Design review of a minibinder against a Thermincola DUF192 domain-containing protein

Target sequence: MYIVNTSAGMVLANKVKVADKWLTRLVGLLNRKNFFAGEALLIKPCKGVHTCFMRFPIDVLFLDMNNAIIGIYKNLPPFRCTKVFSRAFQVVELPAGTVEKTGTKLGDKITIESN

Starting binder, 94 residues: NEEDEEAVEILVESFVEAATRAVKEGNVEALKTYSAQTLILAKRVEAEAEEEEEEEMDEEERKLRAAVIALLKKMAATGYKLYLIVLKKKKKNQ

Co-folded model of the target and the binder:
């Protein structure tokens, strides 16, 4: 599974896990000590993210129903809750620095591709 | 079930590790932040559970969600108590 920023022409992740159950969405990355380039967590449905008890910062993309980016948090530290994005349908969590490195911006289009 | 038990254990262990580190370091601002943000999370999770229209949610699932919400609130309260303890200790040492 690939997550691609088609507006920027950049692959954001090629090792994607999905959290689509209530408790797995809550736990997210809490069982992780690290989060490396090429990895991502896709959370669906999701309108707000937390980093409570996390061990590392992350980048966060909020996607609307058309997979346009409507919210970005760069280098979100542990123990934060984002605002709620009422129009968000799903969220991509990425290693901190991915958004800056890829030139990813608000309004960019995301494509989620099966291999 | 085992997956749910493992997820709850991860949540508890993550709290204990973060809180223990902040106490050991005397980091009063971290403890205050941990408590406040955990309470925000608990309230959001509670509100989401109340708004979900799940006619087929069984009683076991409902109990699990209630237990997790209660646990998050307890973690926030514990974090706040630790914040007060460490804050008081730091003021005494000034």
């Amino acid at each position: 599974m690939y997550i691609v920023n088609t507006s920027a022409g950049m692959v954001l992740a090629n090792k994607v896990k999905v959290a689509d159950k209530w408790l797995t969405r809550l736990v997210g990355l809490l069982n992780r000590k690290n989060f490396f380039a090429g990895e991502a967590l896709l959370i669906k449905p999701c309108k707000g993210v937390h980093t409570c008890f996390m061990r590392f910062p992350i980048d966060v993309l909020f996607l609307d129903m058309n997979n346009a980016i409507i919210g970005i948090y760069k280098n979100l530290p542990p123990f934060r809750c984002t605002k709620v994005f009422s129009r968000a349908f799903q969220v991509v969590e990425l290693p901190a620095g991915t958004v800056e490195k890829t030139g990813t911006k608000l309004g960019d289009k995301i494509t989620i591709e099966s291999n | 079930n085992e997956e749910d038990e493992e997820a709850v254990e991860i949540l508890v262990e993550s709290f204990v590790e973060a809180a223990t580190r902040a106490v050991k370091e005397g980091n009063v601002e971290a403890l205050k932040t941990y408590s406040a943000q955990t309470l925000i999370l608990a309230k959001r999770v509670e509100a989401e559970a109340e708004e979900e229209e799940e006619e087929e949610m069984d009683e076991e699932e409902r109990k699990l969600r209630a237990a997790v919400i209660a646990l998050l609130k307890k973690m926030a309260a514990t974090g706040y108590k630790l914040y007060l303890i460490v804050l008081k200790k730091k003021k005494k040492n000034q």

The site on this DUF192 domain-containing protein combines a helix, carrying Trp22, Leu23 and Leu26, with loops that present Phe53, Arg55 and the stretch from Phe79 to Thr82. The binder meets it with three helices. None of these binders has been made or assayed, and all structures and binding effects are predictions. Each trial modifies the best design so far, called the template, and is compared with it.

Trial 1 introduces p.Val8Asp and p.Arg65Ser, and the predicted change in binding is a large decrease. In binder helix 1, Val8 grazes target Leu23, whereas Asp8 has no stable contact, and binder Asp4 also loses Leu23. In helix 3, Ser65 still meets target Trp22, as arginine does. A new charge beside a hydrophobic patch may be costly, but the two effects cannot be separated.

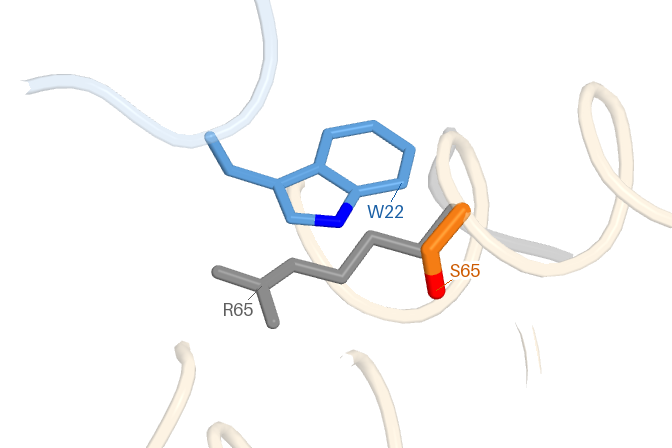
The p.Arg65Ser substitution beside target Trp22, with the old side chain in gray, the new one in orange and the target in blue. Dashes in these pictures mark polar contacts in a single prediction; the discussion ignores those that don't recur across predictions.

In trial 2, the binder with p.Arg44Gln is predicted to underperform the template. Arg44, in helix 2, hydrogen-bonds to the backbone of target Thr82, while glutamine only brushes target Cys81 and Thr82. The shorter side chain probably cannot reach far enough to keep the bond.

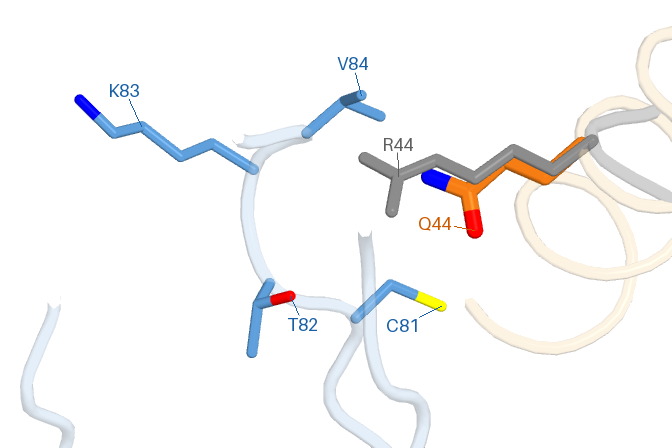
The p.Arg44Gln substitution with target Cys81, Thr82, Lys83 and Val84.

Owing to p.Arg65Asp in trial 3, the modelled complex weakens. Aspartate lies against target Trp22 just as arginine does, and binder Leu64 gains a contact with target Leu23, so the contacts do not explain the loss. A long, positive side chain may suit the aromatic ring better than a short acid.

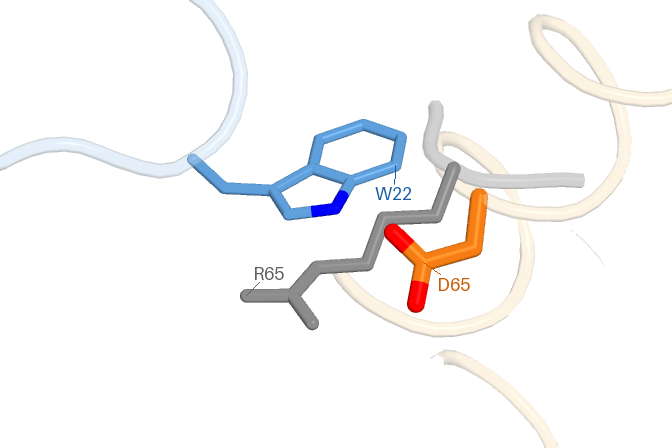
The p.Arg65Asp substitution beside target Trp22.

Trial 4 pairs p.Ala7Val with p.Arg65Tyr, and the computed verdict is detrimental. Position 7, in helix 1, trades target Leu23 for Val27, while Tyr65 stays against target Trp22. Binder Glu48 gains a salt bridge to target Arg25, and binder Leu64 reaches target Trp22 and Leu23. These gains leave the decline unexplained, and neither substitution can be blamed alone.

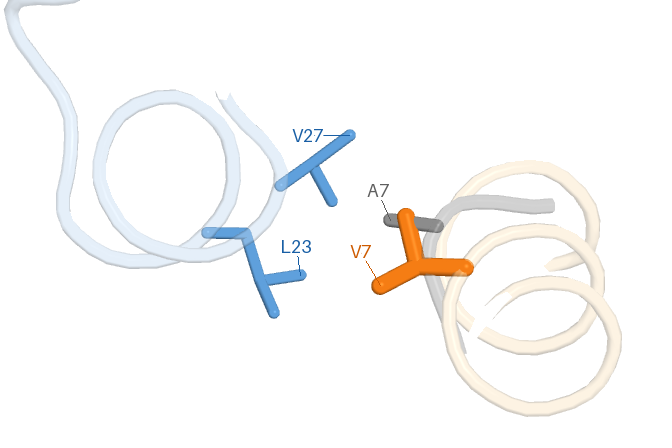
The p.Ala7Val substitution with target Leu23 and Val27.

With p.Leu11Arg in trial 5, predicted binding weakens sharply. Leu11, in helix 1, rests on target Phe53. Arginine keeps that contact, adds target Leu30 and hydrogen-bonds to the backbone of target Leu26. Other contacts shift: binder Ala7 moves from target Leu23 to Val27 and binder Leu72 reaches Phe53, while binder Ile10 and Val45 lose target Leu30 and Trp22, respectively. Placing a charge among hydrophobic residues probably costs more than the hydrogen bond repays.

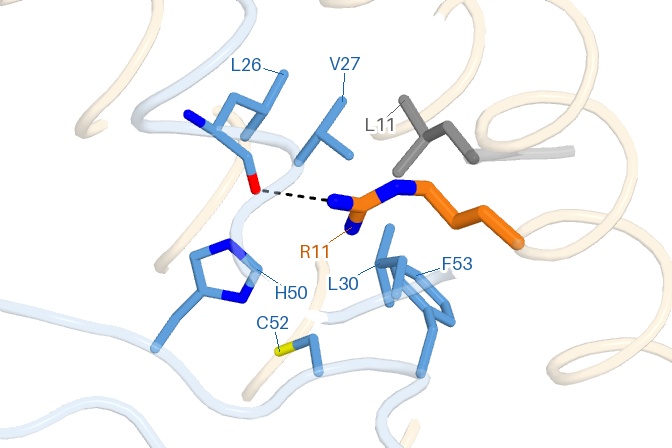
The p.Leu11Arg substitution among target residues including Leu26, Leu30 and Phe53.

In trial 6, the binder with p.Ala7Gln and p.Lys73Phe is expected to bind more avidly than the template. Gln7 keeps alanine's contact with target Leu23 and extends to Val27, and binder Ser14 gains a hydrogen bond to the backbone of target Leu30. Position 73, in helix 3, has no lasting target contact with either side chain. The contacts point toward glutamine, although this trial does not isolate it. Both substitutions enter the template.

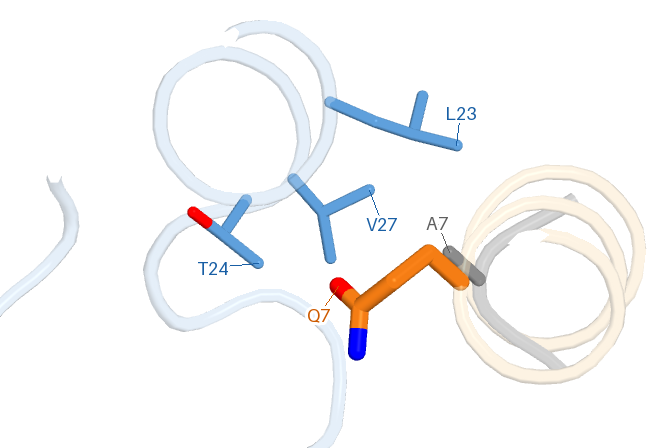
The p.Ala7Gln substitution with target Leu23, Thr24 and Val27.

Trial 7 makes p.Tyr34Trp, and the predicted change in binding is negligible. Tyr34, in helix 2, sits against target Phe79, and tryptophan touches both Phe79 and Phe53. Tyrosine apparently supplies enough aromatic surface already, and the template keeps it.

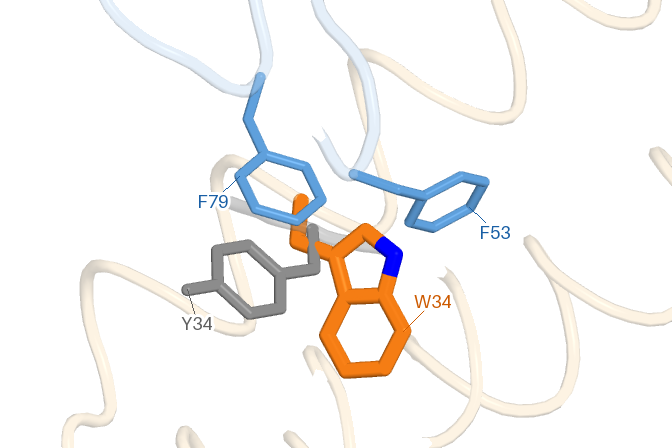
The p.Tyr34Trp substitution with target Phe53 and Phe79.

In trial 8, the binder with p.Val45Gln is predicted to outbind the template. Val45, in helix 2, only skims target Leu26, whereas glutamine settles against it. The extra reach plausibly lets its methylene groups cover the leucine. The gain comes even though binder Arg65 now lies near the similarly charged target Arg25. Gln45 is carried forward.

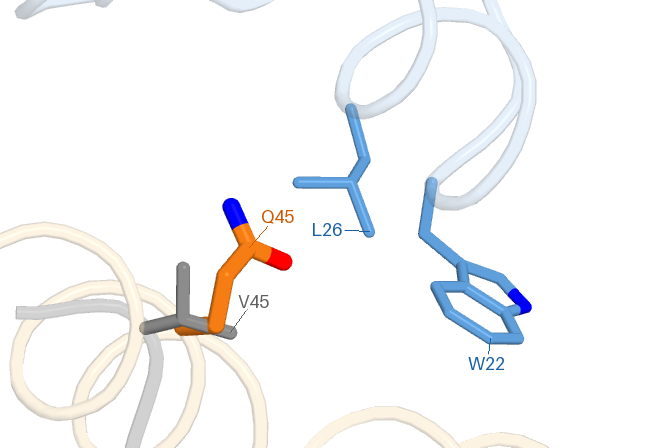
The p.Val45Gln substitution with target Trp22 and Leu26.

After p.Val12Lys in trial 9, the modelled complex stays about as stable as before. Neither side chain at this helix 1 position makes a persistent target contact, which probably explains why the charge is tolerated. The template retains valine.

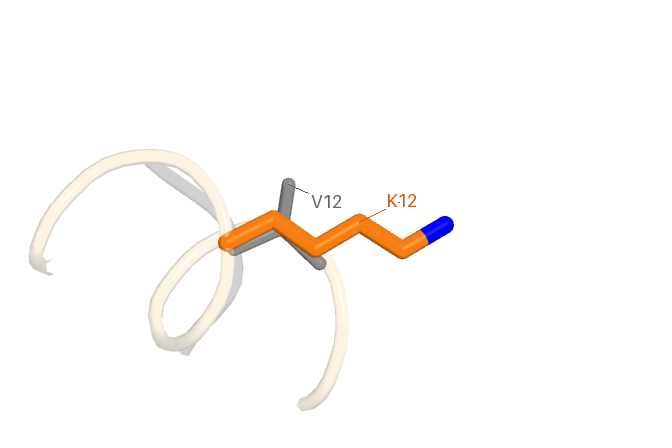
The p.Val12Lys substitution, with no target residue close enough to draw.

Trial 10 combines p.Arg44Tyr, p.Gln45Asp and p.Leu72Ala, and the computed verdict is strongly detrimental. In the template, Arg44 bonds to the backbone of target Thr82, while Gln45 and the helix 3 residue Leu72 both lie against target Leu26. The variant cannot be placed reliably on the target, so its contacts are unknown. Disturbing the backbone bond and the packing around Leu26 together may be responsible.

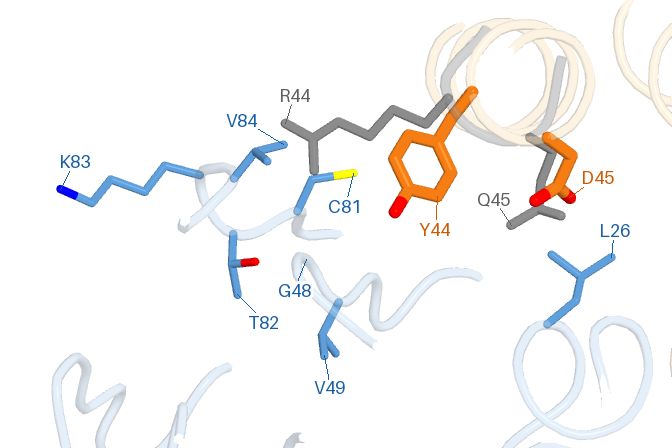
The p.Arg44Tyr and p.Gln45Asp substitutions with target residues including Leu26, Cys81 and Thr82.

With p.Glu2Lys, p.Arg21Lys and p.Gly79Leu in trial 11, predicted binding improves. In binder helix 1, position 2 has no stable target contact before or after, while Arg21 sits near target Arg55 and its lysine replacement does not. In helix 3, Leu79 lightly touches target Phe53, where glycine has no contact. Reduced repulsion and a more stable helix are both plausible, but neither is isolated. All three substitutions join the template.

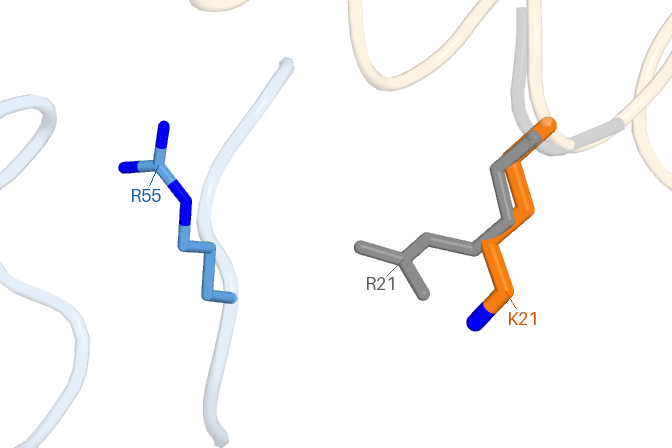
The p.Arg21Lys substitution with target Arg55.

In trial 12, the binder with p.Tyr34Leu, p.Glu61Met and p.Leu72Met is expected to bind less avidly than the template. Leu34 keeps target Phe79 and adds Cys52 and Phe53, while Phe53 gains binder Ala18 and loses binder Thr38. Met72 preserves the contact with target Leu26. In helix 3, Glu61 hydrogen-bonds to target Trp22, whereas methionine merely rests against it. Losing that bond is one possible cause among the three changes.

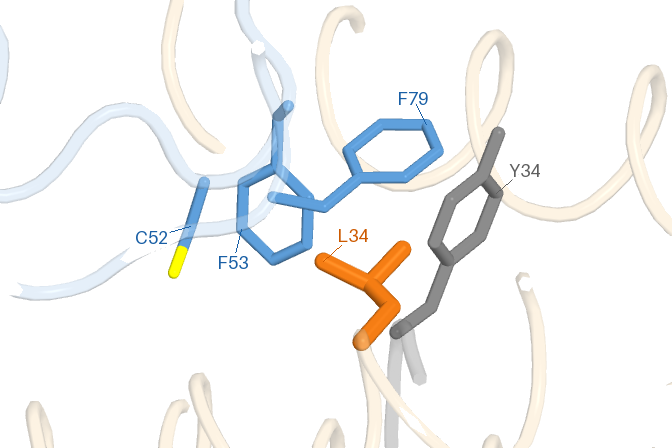
The p.Tyr34Leu substitution with target Cys52, Phe53 and Phe79.

Trial 13 introduces p.Glu3Phe, p.Leu11Phe and p.Gln45Met, and the predicted change in binding is a large decrease. Position 3, in helix 1, goes from grazing target Lys21 to lying on Thr24. Phe11 adds target Leu26 and Leu30 to Phe53, and Met45 adds target Trp22 to Leu26. Binder Val8 gains target Leu23, but binder Leu72 loses Leu26. Target Arg25 loses its salt bridge with binder Glu52, along with its proximity to binder Arg65. Crowding around Leu26 could outweigh the added hydrophobic contact.

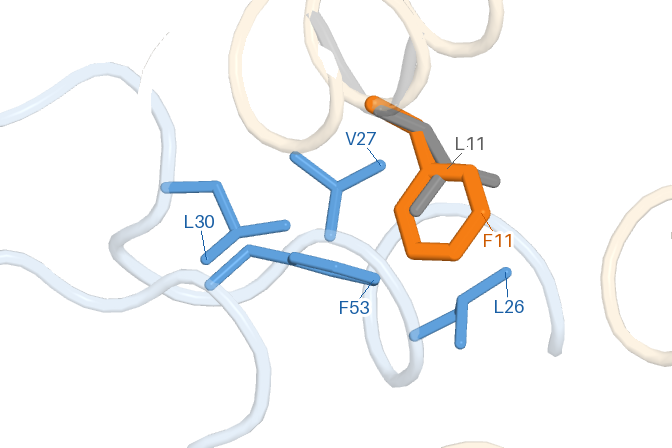
The p.Leu11Phe substitution with target Leu26, Val27, Leu30 and Phe53.

In trial 14, the binder with p.Glu17Lys and p.Glu54Ser roughly matches the template in predicted binding. Glu17, in helix 1, forms a salt bridge with target Arg55, and lysine puts a like charge there instead. Binder loop position 54 makes no stable contact either way. The tolerated reversal suggests that this bridge contributes little, perhaps because water screens it. Neither substitution is kept.

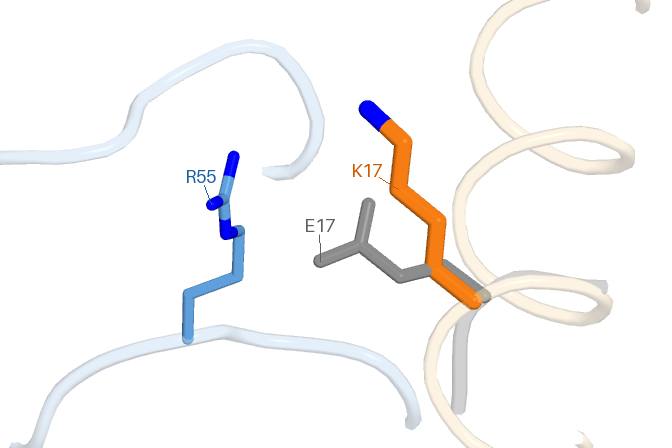
The p.Glu17Lys substitution with target Arg55.

After p.Glu52Tyr in trial 15, the modelled complex holds about as well as before. This binder loop residue gives up its salt bridge with target Arg25 for a glancing contact with target Pro45. The bridge therefore looks dispensable, and its loss alone is unlikely to explain trial 13. The template keeps glutamate.

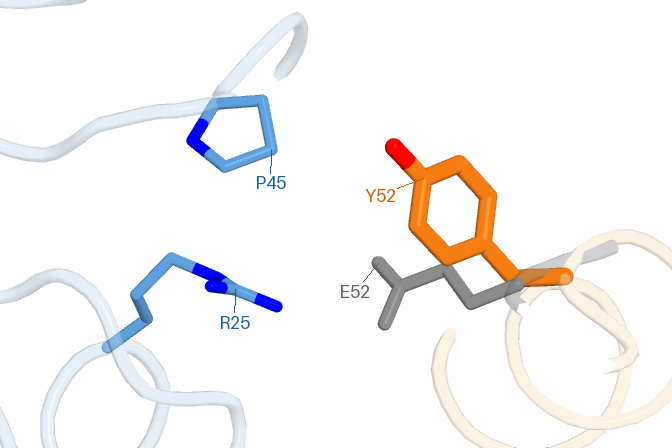
The p.Glu52Tyr substitution with target Arg25 and Pro45.

Trial 16 makes p.Gln7Ile, and the computed verdict is strongly detrimental. In this template Gln7 spans target Leu23, Thr24 and Val27, and isoleucine misses Thr24. Binder Ile10 also loses target Val27, and binder Ser14 loses both its packing and its backbone hydrogen bond with target Leu30. A side chain branched close to the backbone may seat helix 1 poorly, which would also fit valine in trial 4.

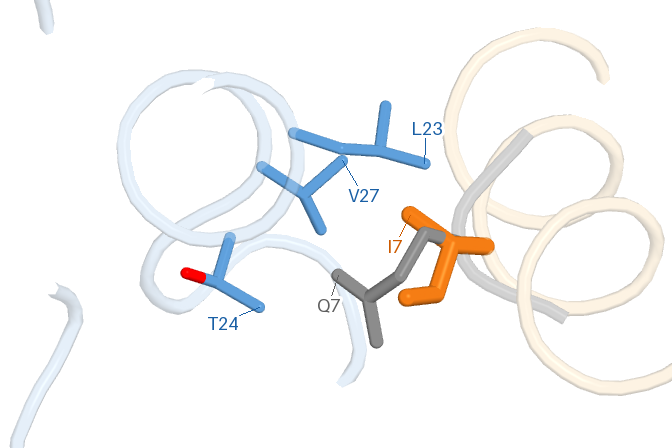
The p.Gln7Ile substitution with target Leu23, Thr24 and Val27.

The best design overall comes from trial 11 and carries p.Glu2Lys, p.Ala7Gln, p.Arg21Lys, p.Val45Gln, p.Lys73Phe and p.Gly79Leu. It is predicted to bind far better than the starting binder, and its interface is modelled with confidence.

Final sequence: NKEDEEQVEILVESFVEAATKAVKEGNVEALKTYSAQTLILAKRQEAEAEEEEEEEMDEEERKLRAAVIALLFKMAATLYKLYLIVLKKKKKNQ

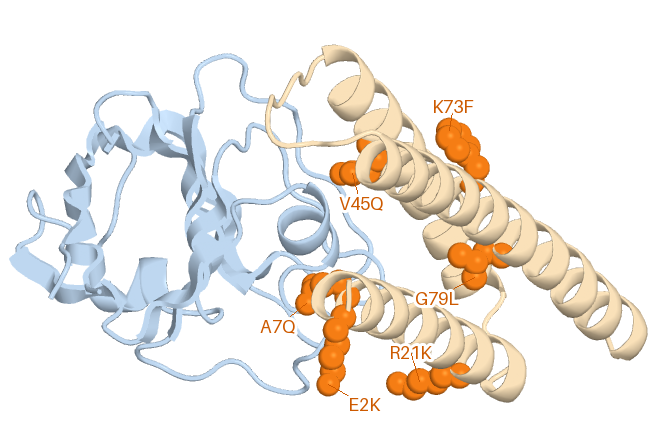
The whole final complex, with the target in pale blue, the binder in pale orange and side chains that differ from the start as orange spheres.

Against the target helix, the predictions favor glutamine at binder position 7, across target Leu23, Thr24 and Val27, and at position 45, against target Leu26. Target Trp22 is best served by binder Arg65, and possibly by a hydrogen-bond acceptor at position 61. Against the target loops, they favor leucine at binder position 11 on Phe53, tyrosine or tryptophan at 34 on Phe79, and arginine at 44 to reach the Thr82 backbone. Binder Phe15, Gln37, Leu41 and Met75 also line the interface but remain untested.

The salt bridges from binder positions 17 and 52 appear optional. The predictions argue against arginine at 11, aspartate at 65, isoleucine at 7 and shortening Arg44 to glutamine, and less certainly against extra bulk around target Leu26. Added contacts alone are a poor guide here, especially when they displace those that neighboring binder residues already make.